Point mutations in a minibinder against a HicB family antitoxin

The target was the HicB family antitoxin of a type II toxin-antitoxin system from Fructilactobacillus.

Target sequence: MAEKILVYPVILKQEAHDVFVTIPDIDGGYTQGDNVEDAIRMAQDAMGNLLEDVDGKDYPQASNPNDLKLQDDENLVYVAINIDDFKRRYSKTVRTNVTIPKALKEKAKQEHINLSRVLTDALYEVMR

Starting minibinder sequence: DELEELVKILIKSGLFRKFLKKFKKYLRSLPPDSKEAREAYKIFQRIIRIYMEFKEEEEEEEEEEQ

All structures and binding effects described here were predicted by computation, not measured in the laboratory.

In the first step, the binder mutation F44→L, in helix 3, was disfavored by the calculation, and the starting sequence remained the working design. The phenylalanine had rested against target T31 and M42, whereas the leucine variant could not be placed reliably. Leucine is also hydrophobic, but probably covered this patch less well than the larger, flat ring.

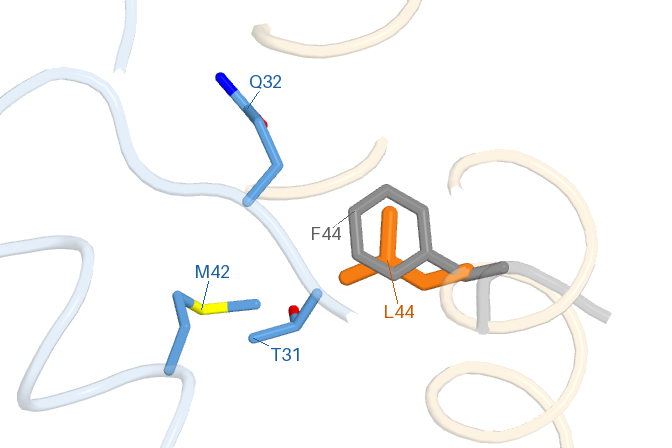
Binder F44→L, with the old side chain in gray, the new one in orange, and target T31, Q32 and M42 in blue. The close-ups each come from a single predicted structure, whose polar contacts are dashed; the discussion ignores those that don't recur across predictions.

With F16→Y, in binder helix 2, the modelled interface deteriorated sharply. The original ring had touched target F20, and the variant had no dependable binding geometry. Tyrosine adds only a hydroxyl, which suggested that the site had little tolerance for extra polarity or length.

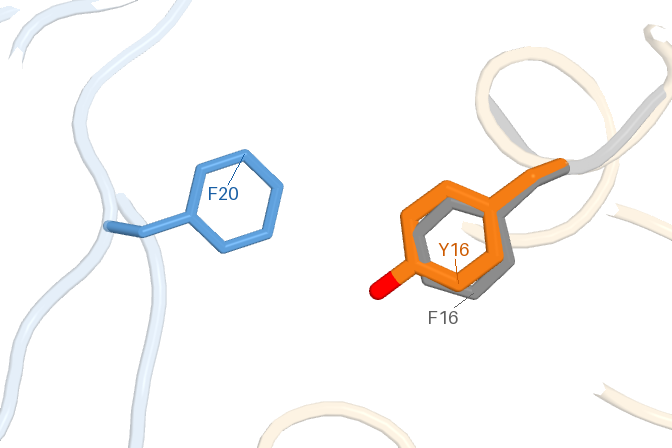
Binder F16→Y near target F20, with the variant laid onto the earlier pose.

Back in binder helix 3, F44→E was strongly disfavored. It removed the ring that had covered target T31 and M42, and no reliable complex emerged. Burying a carboxylate beside methionine is costly, which may explain why glutamate fared worse than leucine.

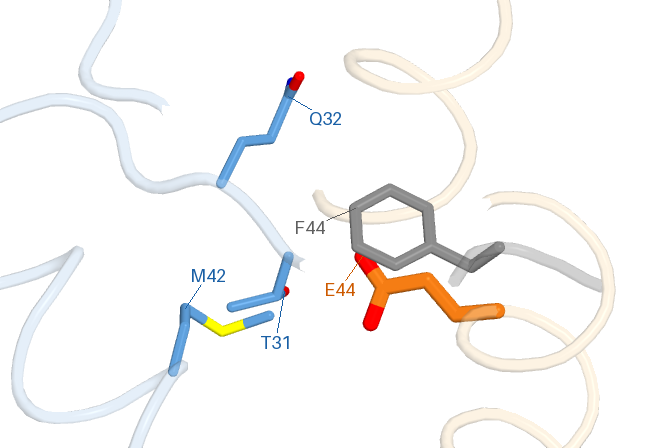
Binder F44→E beside target T31, Q32 and M42.

The mutation K55→R, farther along binder helix 3, left the modelled interface about as good as before and was not retained. Arginine preserved the lysine's salt bridge to target E15, but also lay near the positive charge of target K13. Either basic side chain appeared adequate.

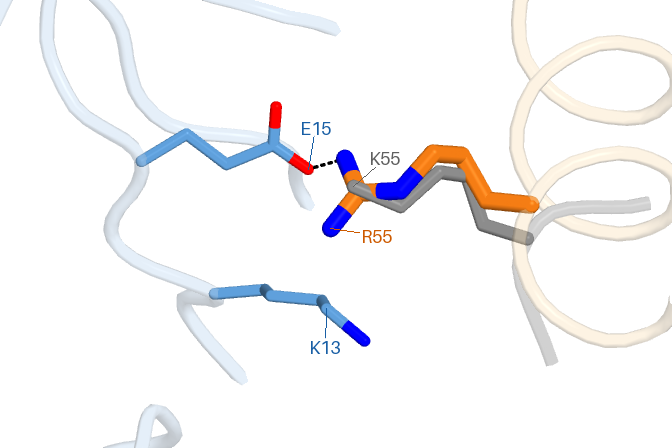
Binder K55→R with target K13 and E15.

The calculation was likewise indifferent to P32→R, in the loop before binder helix 3, and proline was kept. Proline had made no persistent target contact, while arginine approached the like-charged target R89. Binder R28 and K42 gained salt bridges to target D34 and E52, respectively, but binder R38 lost its bridge to target D53 and binder Y51 its hydrogen bond to target E15. These changes may have offset one another.

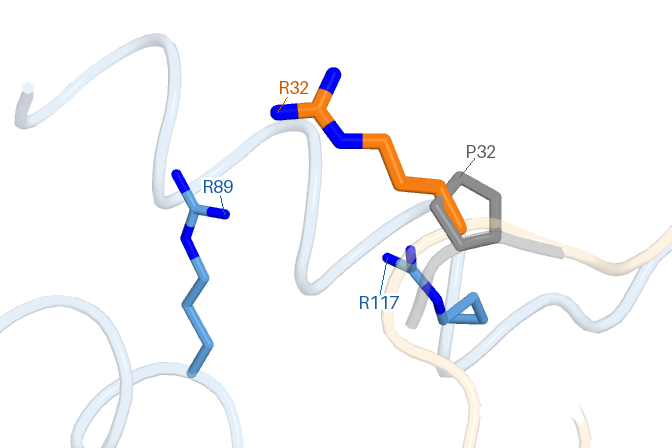
Binder P32→R near target R89 and R117, with the old binder laid onto the new pose.

The modelled interface deteriorated with the binder mutation K55→F. Phenylalanine could not reproduce the salt bridge to target E15, and the variant's position on the target was uncertain. Together with the neutral arginine result, this pointed to a preference for positive charge at position 55.

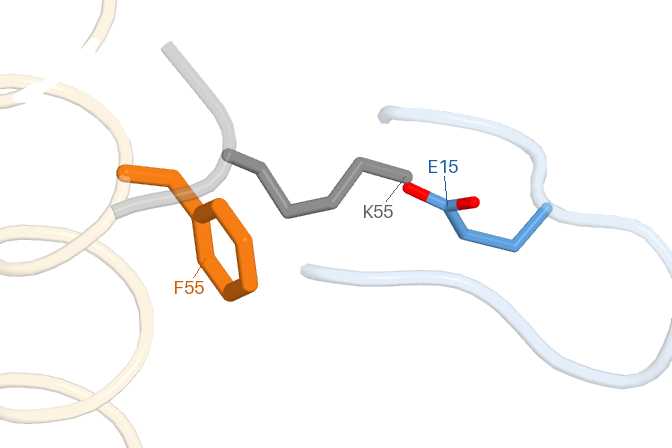
Binder K55→F opposite target E15.

Next, I48→Y in binder helix 3 was disfavored. Isoleucine had nestled against the target's strand residues F20, Y30, T31 and Q32, whereas tyrosine gave no well-defined complex. The long aromatic side chain probably did not fit the space that compact, branched isoleucine had occupied.

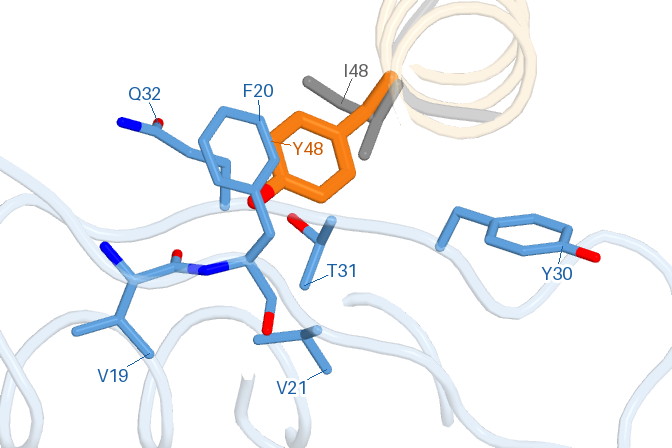
Binder I48→Y among target F20, Y30, T31 and Q32, with the variant laid onto the earlier pose.

A large deterioration of the modelled interface followed L20→W in binder helix 2. Leucine had lain against target Q32, and the calculation found no convincing arrangement for the variant. Crowding by the much larger indole ring was a plausible cause.

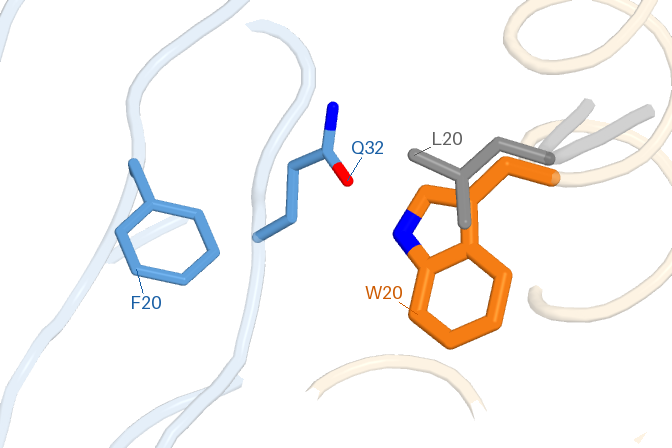
Binder L20→W beside target F20 and Q32.

At the same binder position, L20→M was also disfavored, though less severely. The leucine contact with target Q32 again gave way to an uncertain placement. Methionine is similar in size but unbranched and more flexible, so shape seemed to matter as well as volume. The working design was still the starting sequence.

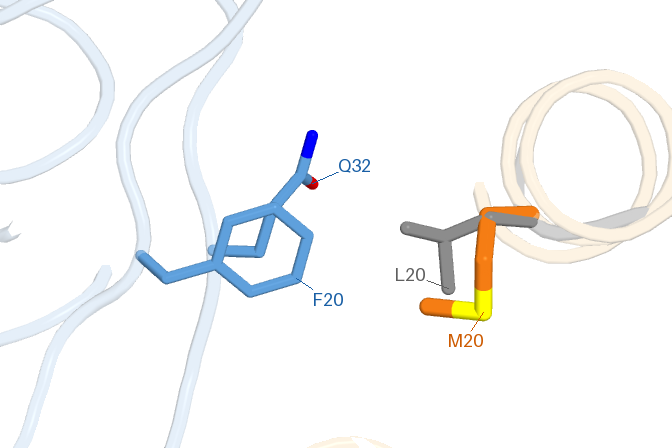
Binder L20→M near target F20 and Q32, with the variant laid onto the earlier pose.

With Y41→R, in binder helix 3, the modelled interface improved, and the variant became the working design. Tyrosine had lain along the target's helical residues M42, D45, A46 and N49, hydrogen bonding to the backbone of M42 and A46. Arginine instead formed a salt bridge with target D45 and a hydrogen bond with target Y90. Pairing with the acidic D45 plausibly contributed, although other contacts also changed. Binder R28 gained a salt bridge to target D34 and binder R38 a hydrogen bond to target N49, while binder K24 and R38 lost their bridges to target D38 and D53.

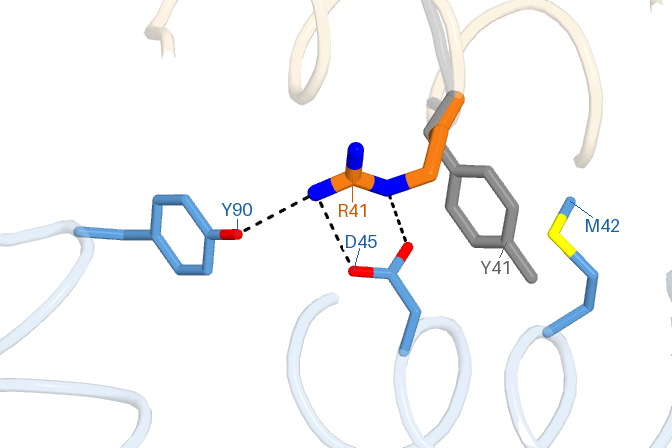
Binder Y41→R with target M42, D45 and Y90, the old binder laid onto the new pose.

One helical turn along the binder, Q45→Y was strongly disfavored and was not kept. Glutamine had hydrogen bonded to target D45 and touched target A46. Tyrosine retained both interactions, added packing against target D45 and N49, and bonded to the A46 backbone. Binder R38 and K42 lost their contacts with target N49, but with gains alongside these losses, the contacts did not explain so large a decline.

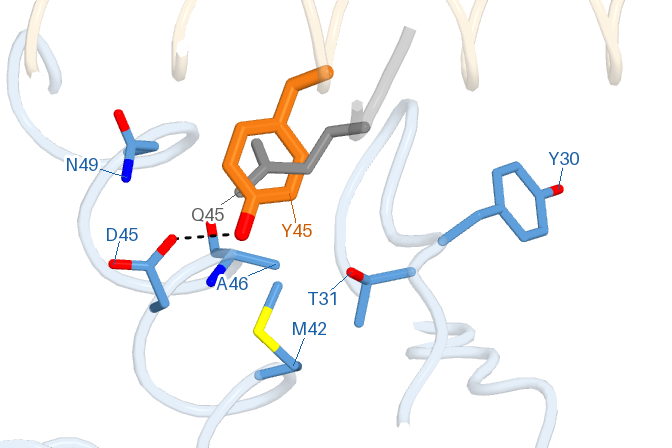
Binder Q45→Y with target M42, D45, A46 and N49.

The calculation favored R49→Q, also in binder helix 3, and this mutation joined Y41→R in the working design. Both side chains lay against target G28 and Y30. The clearest difference was at neighboring binder Q45, which left target A46 and formed hydrogen bonds to the backbone of target G28 and Y30. The shorter, neutral residue may therefore have helped indirectly, by letting its neighbor reach the backbone.

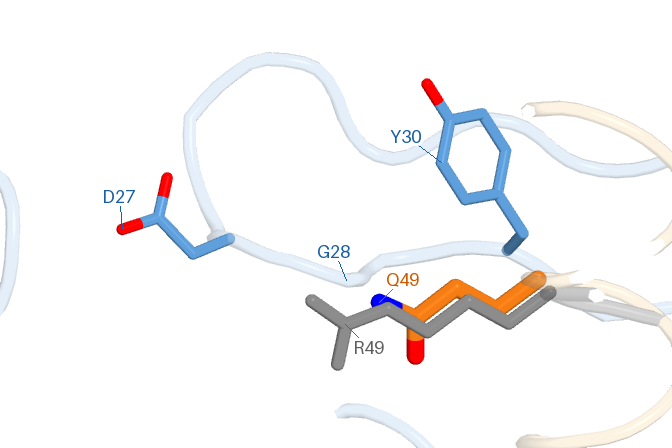
Binder R49→Q beside target D27, G28 and Y30.

After E56→D, later in binder helix 3, the modelled interface deteriorated, so glutamate stayed. It had formed a hydrogen bond with target Y30, whereas aspartate had no lasting partner on the target. Aspartate has the same charge but is one methylene shorter, making lost reach the likely explanation.

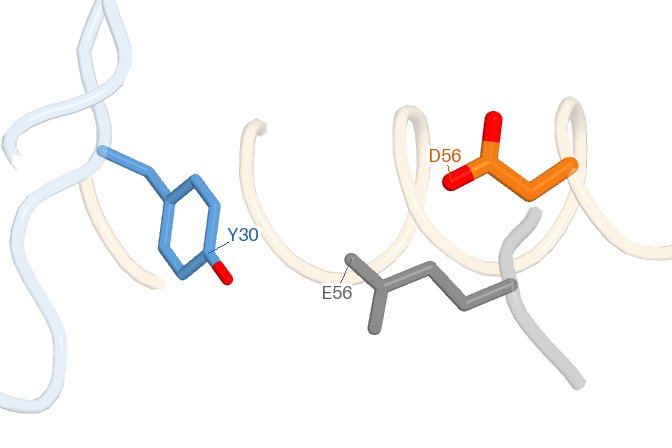
Binder E56→D near target Y30.

In the following step, the binder mutation Q49→Y was disfavored and discarded. Tyrosine still met target G28 and Y30, but binder Q45 lost its hydrogen bonds to their backbone and returned to target A46. This resembled the arrangement with arginine, supporting the inference that larger residues at binder position 49 hindered their neighbor.

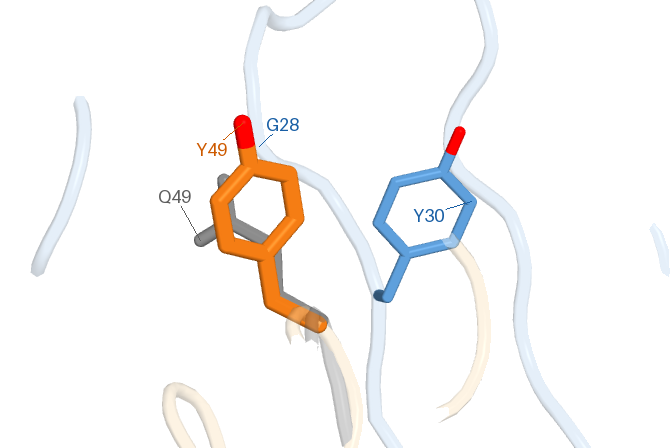
Binder Q49→Y with target G28 and Y30.

The mutation R38→V, early in binder helix 3, made the modelled interface deteriorate and was dropped. Arginine had formed a salt bridge with target E52, hydrogen bonded to target N49 and leaned on target Y90. Valine only grazed E52, presumably lacking the necessary length and charge. The bridge from binder R41 to target D45 also disappeared, as did the bonds from binder Q45 to the target backbone.

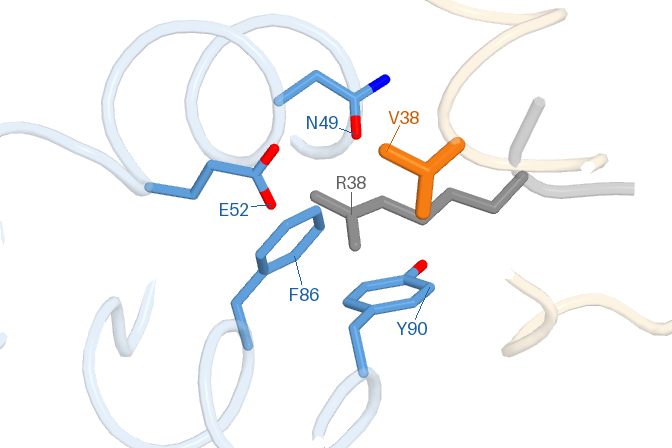
Binder R38→V with target N49, E52, F86 and Y90.

The calculation neither favored nor disfavored M52→L in binder helix 3, and methionine remained. Both residues covered target F20 and Y30, suggesting that either hydrophobic side chain suited this aromatic surface. The binder shifted, gaining contacts such as that of its F16 with target F20, while losing those of its R38 with target N49 and Y90.

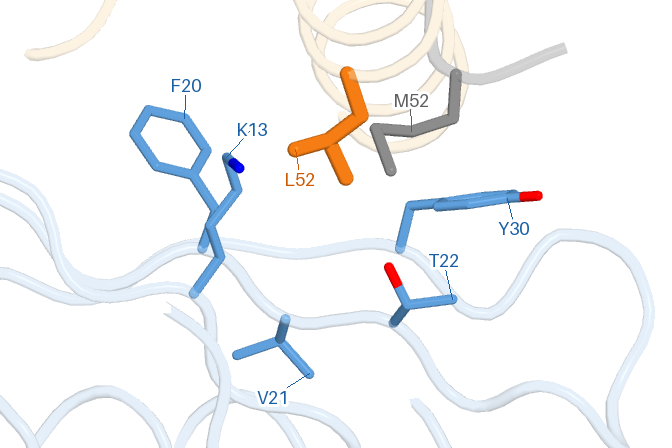
Binder M52→L near target F20, T22 and Y30.

Applied to the working design carrying Y41→R and R49→Q, the mutation Q45→Y improved the modelled interface and was retained. The glutamine's bonds to the backbone of target G28 and Y30 were replaced by ring contacts with target Y30, T31, A46, N49 and L50 and a hydrogen bond to N49. Tyrosine thus spanned a strand and a helix of the target, which plausibly suited a broad ring with a polar tip. The binder also moved, bringing its loop residues P32 and D33 against target Y90 and T93, while its R38 lost contact with target N49 and Y90. The only sequence difference from the earlier, strongly disfavored Q45→Y variant was glutamine in place of arginine at binder position 49, so the predicted benefit depended on that neighbor.

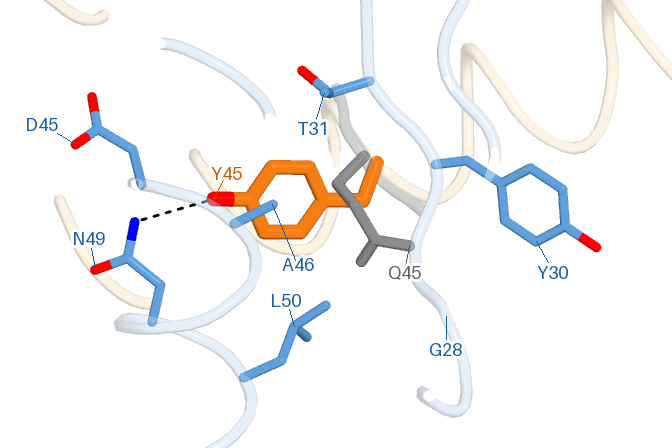
Binder Q45→Y among target Y30, T31, A46, N49 and L50.

With the binder mutation I48→L, the modelled interface deteriorated greatly, and isoleucine was kept. Leucine maintained contact with target F20, Y30 and T31 but not Q32. The binder changed position, losing the packing of its P32 against target Y90 and the hydrogen bond from its D33 to target T93. Since the two residues are isomers, this result, like that for tyrosine, suggested a need for isoleucine's particular shape.

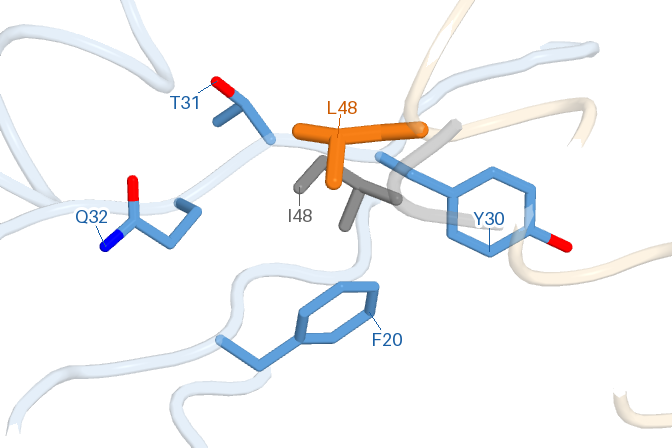
Binder I48→L with target F20, Y30, T31 and Q32.

The best design overall carried Y41→R, Q45→Y and R49→Q. It was strongly favored over the starting sequence, and its interface was predicted with confidence.

Final minibinder sequence: DELEELVKILIKSGLFRKFLKKFKKYLRSLPPDSKEAREARKIFYRIIQIYMEFKEEEEEEEEEEQ

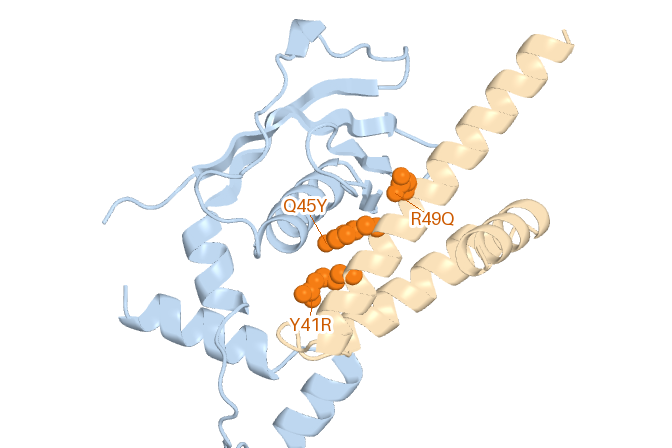
The final complex, with the target in pale blue, the binder in pale orange, and side chains that differ from the start as orange spheres.

Taken together, the predictions favored a binder with a closely fitted hydrophobic center over target F20, Y30 to Q32, and M42. This called for phenylalanine at binder position 44, isoleucine at 48 and leucine at 20, with methionine or leucine at 52 and phenylalanine rather than tyrosine at 16. Tyrosine at binder position 45 extended the packing to target A46, N49 and L50, and was favored with glutamine at binder position 49 but not with arginine there.

Around this center, the predictions favored long basic side chains facing the target's acidic surface: arginine at binder position 38 for target E52, and lysine or arginine at 55, near target E15. Arginine was also preferred at binder position 41, where it first paired with target D45 but hydrogen bonded to target N49 in the final model. Binder R17 formed salt bridges with target E15 and D18, binder K24 did so with target D34, and binder Y51 met target E15 and F20, although these binder positions were never varied. The calculation disfavored a negative charge at binder position 44, large aromatics at 20, 48 and 49, hydrophobic replacements at 38 and 55, and a shorter acid at 56. Even conservative exchanges at 16, 20, 44 and 48 were predicted to weaken the interface.